# Shaping a nanobody against a stress-response A/B barrel protein

The target is Stress-response A/B barrel domain-containing protein.

Target sequence: MAKIAHIVLLGWTAAATDAQQQTCADALAALVGRIPGLVSYSGGPQMSPEPAGSGIDFGFTMIFADAAARDAYLPHPEHQRVIHEAIAPILRTVQVLDYALAD

Starting nanobody, numbered sequentially along the chain: QVQLVESGGGSVQAGGSLRLSCAASGQTFSILFYGWFRQAPGKEREGVAALIKNGANTYYADSVKGRFTVSLDNAKNTVYLQMNSLKPEDTALYYCAATTYLSNNALRPSSMDYWGQGTQVTVSA

Modelled complex:
């Protein structure tokens, strides 16, 4: 069963405060250990000199043990809590890319 | 746990206008995106317009930009599609949809978890 990389790129609203952004980053990182099959998390704010005008303010990568773990994550109550309490209040844009890792 | 009911479809001559409504019920607080989709006979379902529930952004298919406007009344849990300058090629069954997940391209049907039954829009030349 191939591991799944789940990559998410987020743009924040103009009104998003530093505290709200930090709360979102912390909440996402804390999902490791709460979500079955979430192997690892890496994320952070945009720091590339190249994406001027891109509208991407934050990005993260989650590695899931397999596609079934990724599928179970989507409706998982802890994931949904982070979406609605931390992400949605400051969300302007989102892009998602999932791909299978080579064995 | 989310139900979507569309209304406001009908027949109109080219150049006319229609306003579609979609009443959401159930666990509506969990909705992140709403979208409008359409399917003409013999064609695949395609995204028309979508929005983030917090109002921060809207999305439109190129074919409807400048003619259609999506909006949301959060108090009524009702999303609208105002369709102006209608063309015969806009004839389709129009669906309301919603998702509770972070969505890759809100205009893709695969991004949506909940669907209404659809309302017919027919535009005659």
């Amino acid at each position: 069963m191939a591991k799944i990389a789940h990559i998410v790129l987020l743009g924040w609203t103009a009104a998003a405060t530093d505290a709200q952004q930090q709360t979102c980053a912390d909440a996402l990182a804390a999902l490791v250990g709460r979500i079955p099959g979430l192997v690892s998390y890496s994320g952070g704010p945009q720091m590339s000199p190249e994406p001027a005008g891109s509208g991407i303010d934050f990005g993260f990568t989650m590695i899931f043990a397999d596609a079934a773990a990724r599928d179970a994550y989507l409706p998982h109550p802890e994931h949904q809590r982070v979406i609605h309490e931390a992400i949605a209040p400051i969300l302007r844009t989102v892009q998602v890319l999932d791909y299978a890792l080579a064995d | 746990q989310v139900q979507l009911v569309e209304s406001g479809g009908g027949s109109v001559q080219a150049g006319g206008s229609l306003r579609l409504s979609c009443a959401a019920s159930g666990q509506t607080f969990s909705i992140l995106f709403y979208g409008w989709f359409r399917q003409a006979p013999g064609k695949e379902r395609e995204g028309v317009a979508a929005l983030i529930k917090n109002g921060a952004n809207t999305y439109y298919a190129d074919s409807v930009k400048g003619r259609f406007t999506v909006s949301l009344d959060n108090a009524k849990n009702t999303v609208y599609l105002q369709m102006n300058s209608l063309k015969p090629e806009d004839t389709a069954l129009y669906y309301c949809a919603a998702t509770t997940y972070l969505s890759n391209n809100a205009l893709r049907p695969s991004s949506m978890d909940y669907w209404g039954q659809g309302t017919q829009v027919t535009v005659s030349a």

All structures and binding effects here are computed predictions that only experiments could confirm.

## The target's helix and the segment around R92

Q: What does S30→P + N57→T do to the starting nanobody?

A: Predicted affinity rises, and this design becomes the current lead. In CDR1, P30 keeps the backbone hydrogen bond to target H84 and also rests against that helix residue. Binder F29 gains contact with target P77 and Q80, while binder L32 leaves target I83. In CDR2, T57 bonds to the backbone of target R92, as asparagine does. Proline may steady CDR1 in a useful shape, but this round cannot divide the credit.

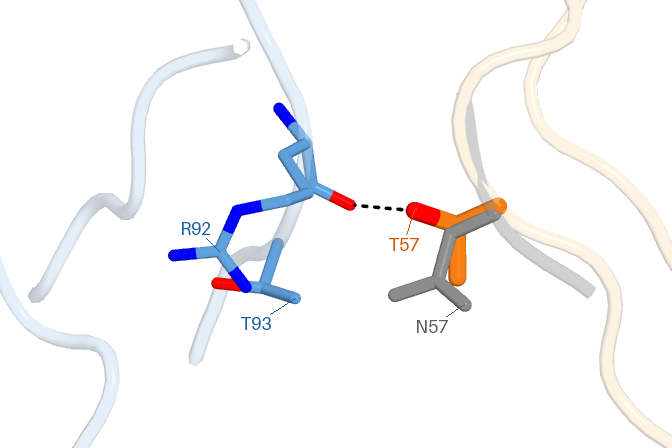
N57→T beside target R92 and T93, with the old side chain gray, the new one orange and target residues blue. Only one of the repeated predictions is pictured each time, with dashes for its possible hydrogen bonds; the text goes by what most predictions agree on, which may be fewer bonds.

Q: How does I52→V + T100→K compare with the current lead?

A: It underperforms in silico and is dropped. In CDR2, I52 lies against target L91 and R92, which the shorter valine hardly reaches. In CDR3, K100 keeps a backbone hydrogen bond to target H84 but trades threonine's hydrogen bonding with Q80 for simple contact. Binder F29 also loses target P77. Looser packing at 52 or lysine's bulk and charge could be responsible.

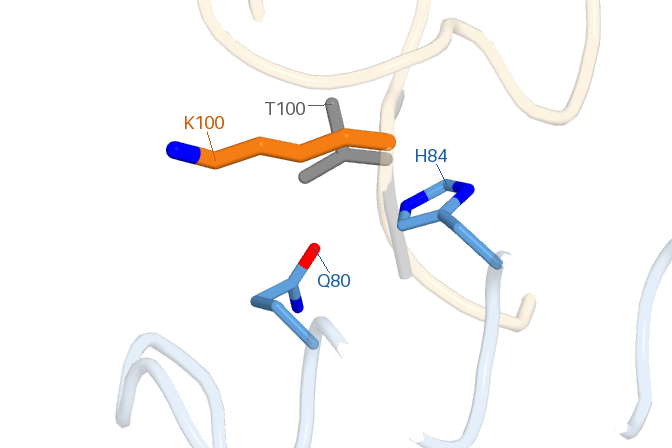
T100→K with target Q80 and H84.

Q: What follows from P30→S + Y101→R?

A: Predicted binding is weaker, so the lead stands. S30 only brushes target Q80 and H84, and R101 in CDR3 finds no lasting partner in place of tyrosine's contact with target L74. Binder L32 regains target I83, but binder F29 leaves target P77 and Q80, and binder T100 loses its backbone bond to Q80. Both mutated positions give up packing, so either may contribute.

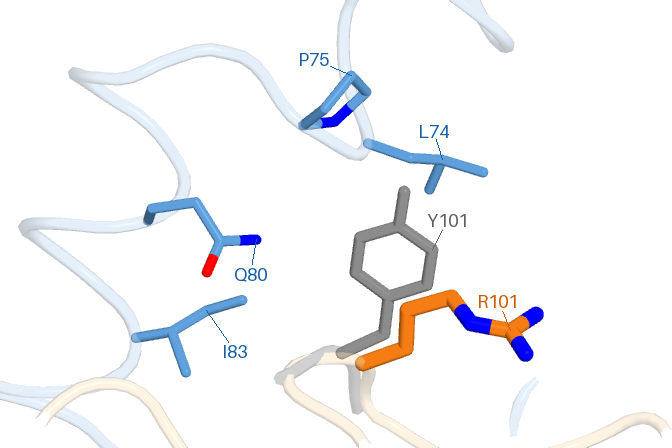
Y101→R with target L74, P75, Q80 and I83.

Q: And P30→L alone?

A: This mutation is predicted to be harmful, and proline stays. Leucine grazes target H84 without the backbone bond. Again binder F29 loses target P77 and Q80 as binder L32 picks up target I83. Since serine and leucine both bring this pattern, proline's backbone-restricting ring probably helps position its neighbor.

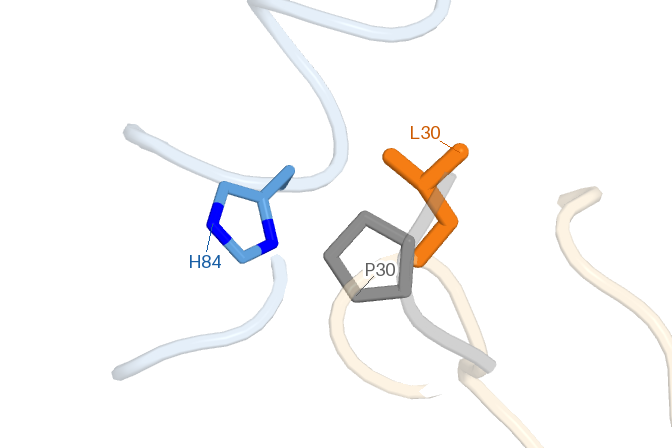
P30→L next to target H84.

## The target's strand and adjoining loop

Q: What is the effect of N104→S in CDR3?

A: Predicted affinity is about the same, and the lead keeps N104. Asparagine lies against target V96 and hydrogen-bonds to its backbone. Serine gives up the packing but preserves the bond, suggesting that the bond is the more valuable part.

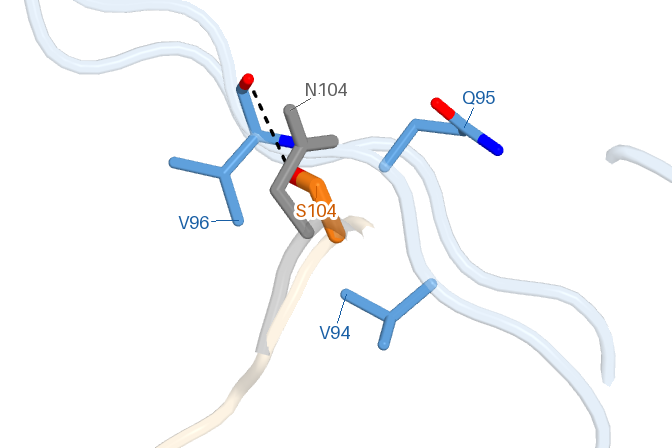
N104→S with target V94, Q95 and V96.

Q: How does T57→W fare?

A: Predicted affinity falls, and threonine is retained. Tryptophan leans on target R92 but loses the hydrogen bond to its backbone, while binder L32 gains target I83 and H84. The added contact apparently cannot replace a small polar group paired with the strand's backbone.

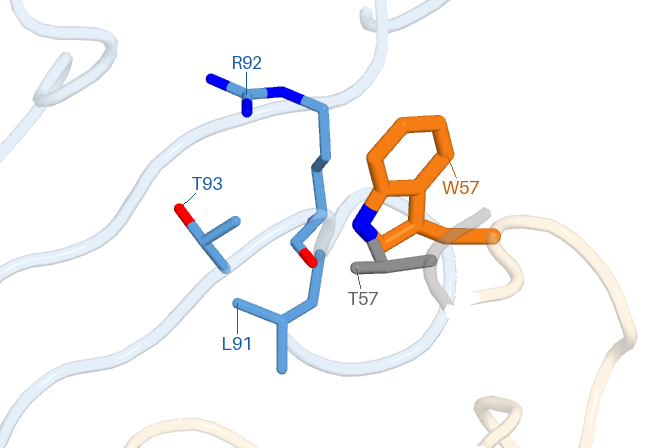
T57→W with target L91, R92 and T93.

Q: What happens with T57→N + N104→K?

A: The design is far less likely to bind, by the model, and is discarded. No reliable bound arrangement emerges, so the fate of the bonds to target R92 and V96 is unknown. Asparagine at 57 bonds to R92 in the starting design, which casts suspicion on the long, charged lysine, although this round does not isolate it.

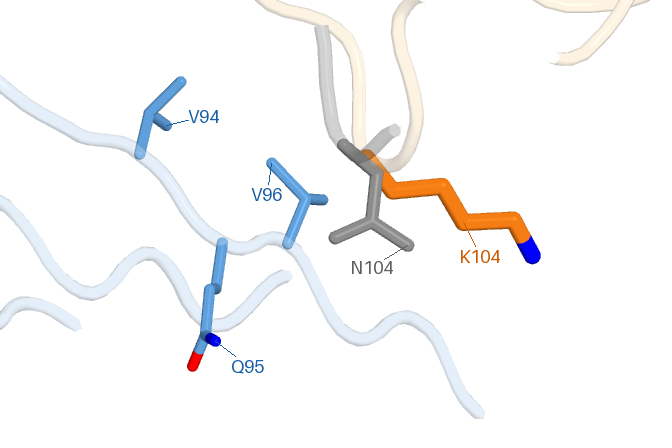
N104→K near target V94, Q95 and V96.

Q: What about A56→W + T57→H in CDR2?

A: Predicted binding is much weaker, and neither mutation is kept. In the lead, A56 sits at the fringe of target T13, L91 and R92, and T57 bonds to the R92 backbone. The variant cannot be placed with confidence. Adjacent rings may crowd a turn that suits small side chains.

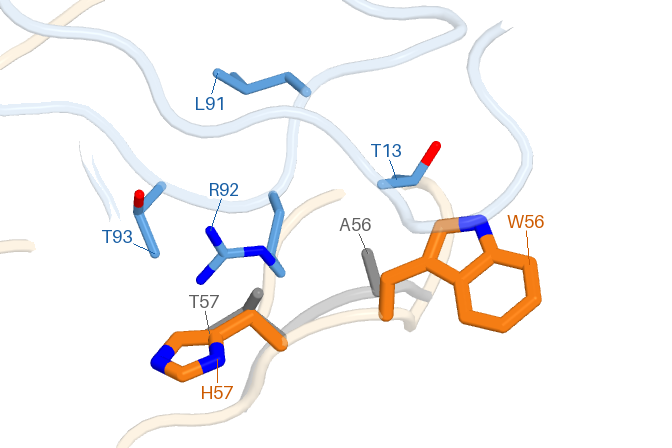
A56→W + T57→H laid onto the lead's pose, with target T13, L91, R92 and T93.

Q: What does I52→W do?

A: It underperforms badly in silico, so isoleucine remains. Tryptophan keeps target L91 but touches V94 instead of R92. Binder L32 shifts from target L91 to I83 and H84, and binder Y101 loses target L74. These wider changes suggest that the large ring disturbs how the nanobody sits.

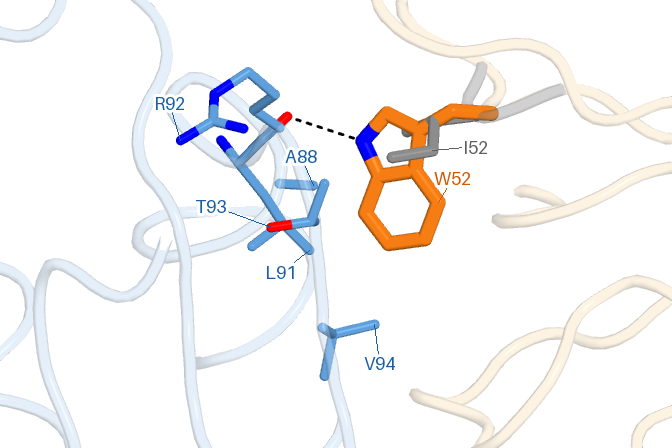
I52→W among target A88, L91, R92, T93 and V94.

## CDR3 and CDR2 across helix and strand

Q: How does the lead respond to T57→V + L102→M?

A: Predicted affinity falls sharply, and the pair is set aside. Valine resembles threonine in shape but lacks the hydroxyl, and the bond to target R92 disappears. In CDR3, L102 spans target I83, I87 and V94, whereas methionine misses I83. Binder L32 moves from target L91 to I83 and H84, binder K53 bonds to H84, and binder F29 loses target P77. Either the missing hydroxyl or the altered hydrophobic fit could be costly.

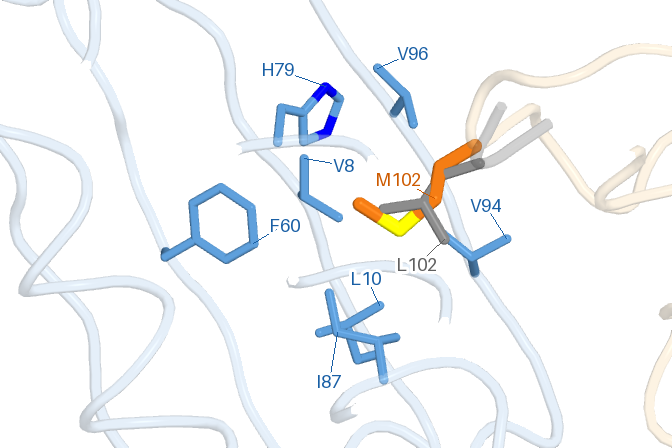
L102→M with target residues including V8, I87, V94 and V96.

Q: What comes of N104→F?

A: It is predicted to be harmful and is not adopted. Phenylalanine still contacts target V96, but its side chain cannot hydrogen-bond to the backbone. Serine keeps the bond without the packing and is tolerated, so the comparison points to polar pairing as this position's main job.

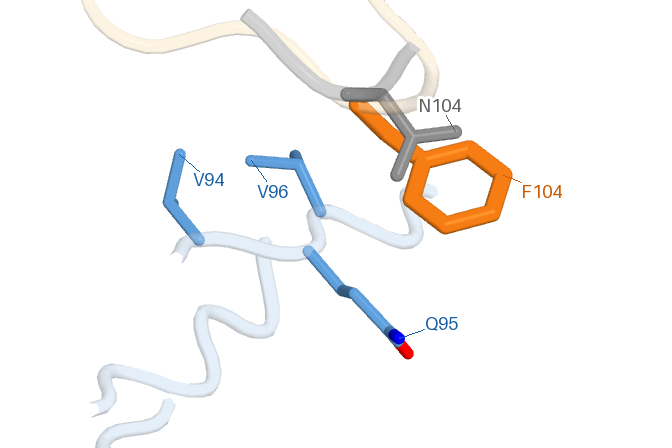
N104→F beside target V94, Q95 and V96.

Q: How does T100→S compare?

A: The mutation is predicted to be harmless but brings no gain, so T100 stays. Serine retains the backbone bond to target H84 and loses the hydrogen bonding to Q80, while binder F33 loses target V94. Those lost interactions seem dispensable here, so the Q80 bonds alone are unlikely to explain the earlier I52→V + T100→K result.

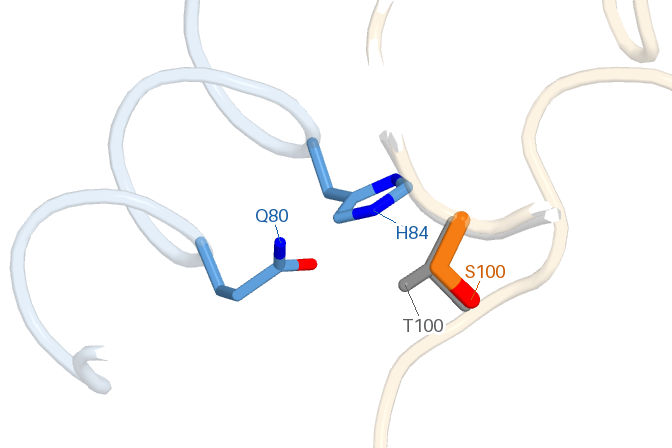
T100→S with target Q80 and H84.

Q: What is the outcome of N54→V + N104→M?

A: By the model, binding becomes far less likely, and the lead is unchanged. In CDR2, N54 bonds to the backbone of target A88 and L91, as binder N104 does to target V96. The variant yields no trustworthy complex to inspect. Neither new side chain can donate a hydrogen bond, a plausible cause, but their shares cannot be separated.

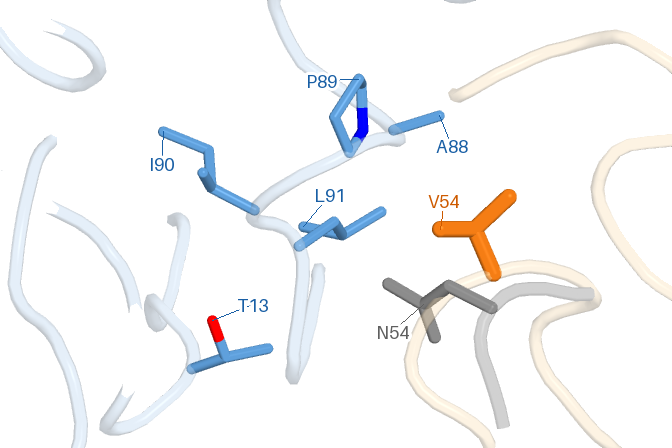
N54→V with target T13, A88, P89, I90 and L91.

Q: Where does Y101→M leave the design?

A: Predicted binding is essentially level, and the lead keeps tyrosine. Methionine preserves the contact with target L74, though binder F33 loses target V94. A nonpolar surface that reaches L74 appears sufficient, with or without a ring. Arginine does not hold that contact in its earlier round.

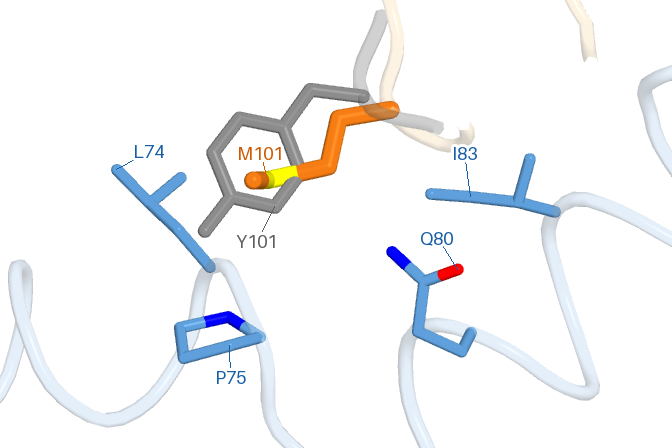
Y101→M with target L74, P75, Q80 and I83.

Q: What does S103→R do in CDR3?

A: It outperforms the current lead in silico and is carried forward. Serine and arginine alike only skim target V94, so the contacts do not explain the gain.

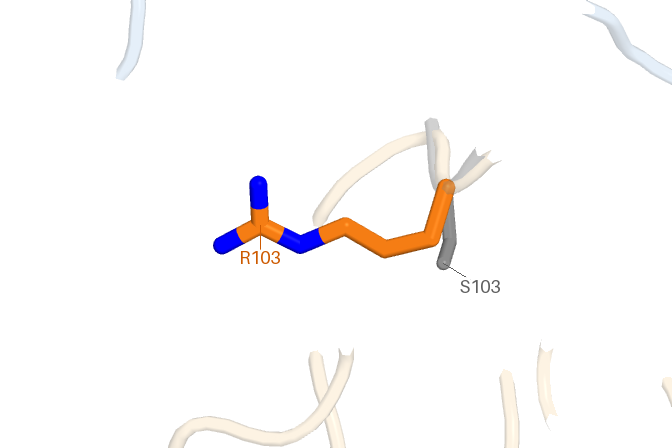
S103→R, with no target residue close enough to draw.

Q: With R103 in place, what is the effect of L102→Q?

A: Predicted affinity falls steeply, and leucine is kept. The lead's L102 nestles against target I83, I87 and V94, bridging helix and strand, while the variant has no dependable placement. Glutamine is of similar size but polar, and burying its amide among hydrocarbon side chains would probably strip away water without supplying bonding partners.

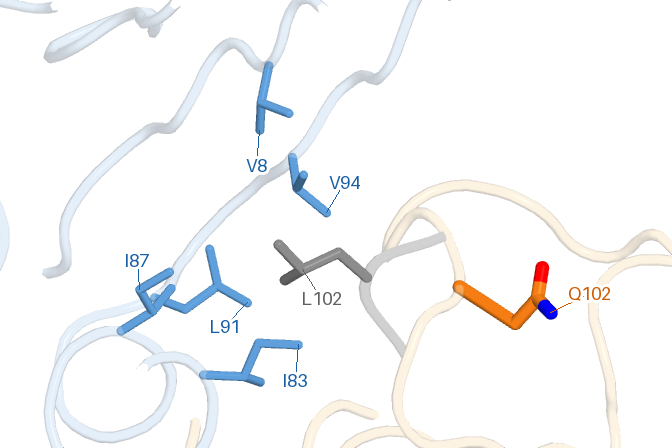
L102→Q laid onto the lead's pose, with target V8, I83, I87, L91 and V94.

## The CDR2 turn

Q: How does K53→S fare?

A: The mutation is predicted to be helpful and joins the lead. Neither lysine nor serine holds a consistent contact with the target, so direct interactions offer no explanation. An effect on loop shape or charge is possible but untested.

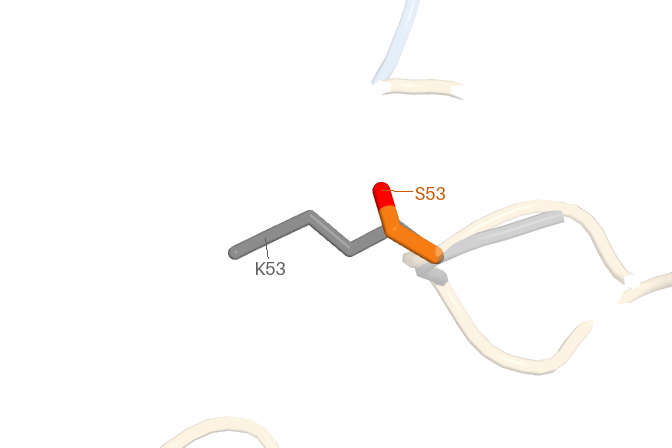
K53→S, with no target residue near enough to show.

Q: What happens next door with N54→S?

A: Predicted binding is much weaker, so N54 stays. Serine keeps the hydrogen bond to the backbone of target L91 but loses that to A88, and new contact between binder A56 and target R92 does not compensate. Asparagine's longer amide seems needed to bridge the helix end and the following loop. The same mutation is tolerated at binder position 104, where serine preserves the hydrogen bonding.

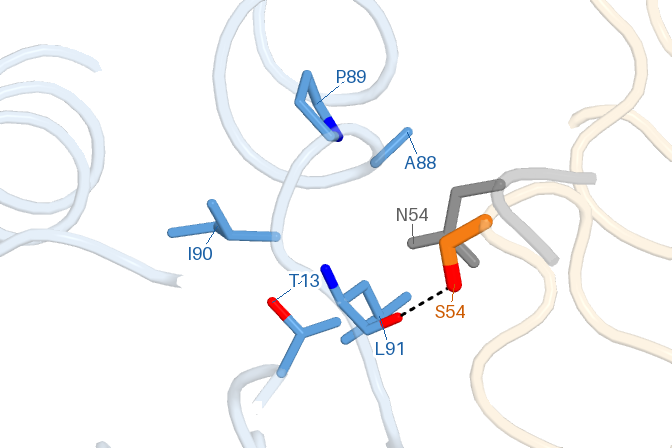
N54→S with target T13, A88, P89, I90 and L91.

## The whole interface

The best design overall carries S30→P + K53→S + N57→T + S103→R. It far outperforms the starting nanobody in silico, and its interface is predicted with confidence.

Final sequence: QVQLVESGGGSVQAGGSLRLSCAASGQTFPILFYGWFRQAPGKEREGVAALISNGATTYYADSVKGRFTVSLDNAKNTVYLQMNSLKPEDTALYYCAATTYLRNNALRPSSMDYWGQGTQVTVSA

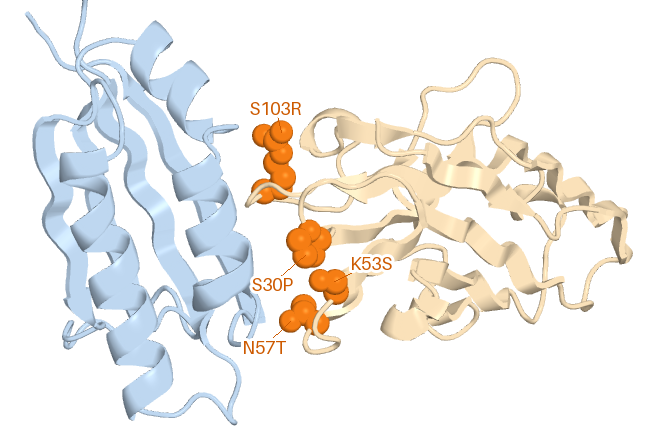
The final complex, with the target pale blue, the binder pale orange and side chains that differ from the start as orange spheres.

The predictions favor a hydrophobic center flanked by compact polar side chains that bond to the target's backbone. At the center, binder L102 fits target I83, I87 and V94, while binder I52 covers target L91 and R92. Around them, the preferred binder residues are asparagine at 54 for target A88 and L91, threonine at 57 for target R92 (asparagine also makes this bond), and asparagine or serine at 104 for target V96.

Along the helix, the predictions favor binder P30 against target H84, with binder F29 reaching target P77, Q80 and H84. Binder position 100 accepts threonine or serine, and 101 accepts tyrosine or methionine against target L74. Binder S53 and R103 improve predicted binding for reasons the contacts leave open.

The changes to avoid, by these predictions, are a polar side chain at binder position 102, tryptophan at 52 or 57, a shorter side chain at 54, removal of the proline at 30, and trading a hydrogen bond to the target's backbone for extra bulk.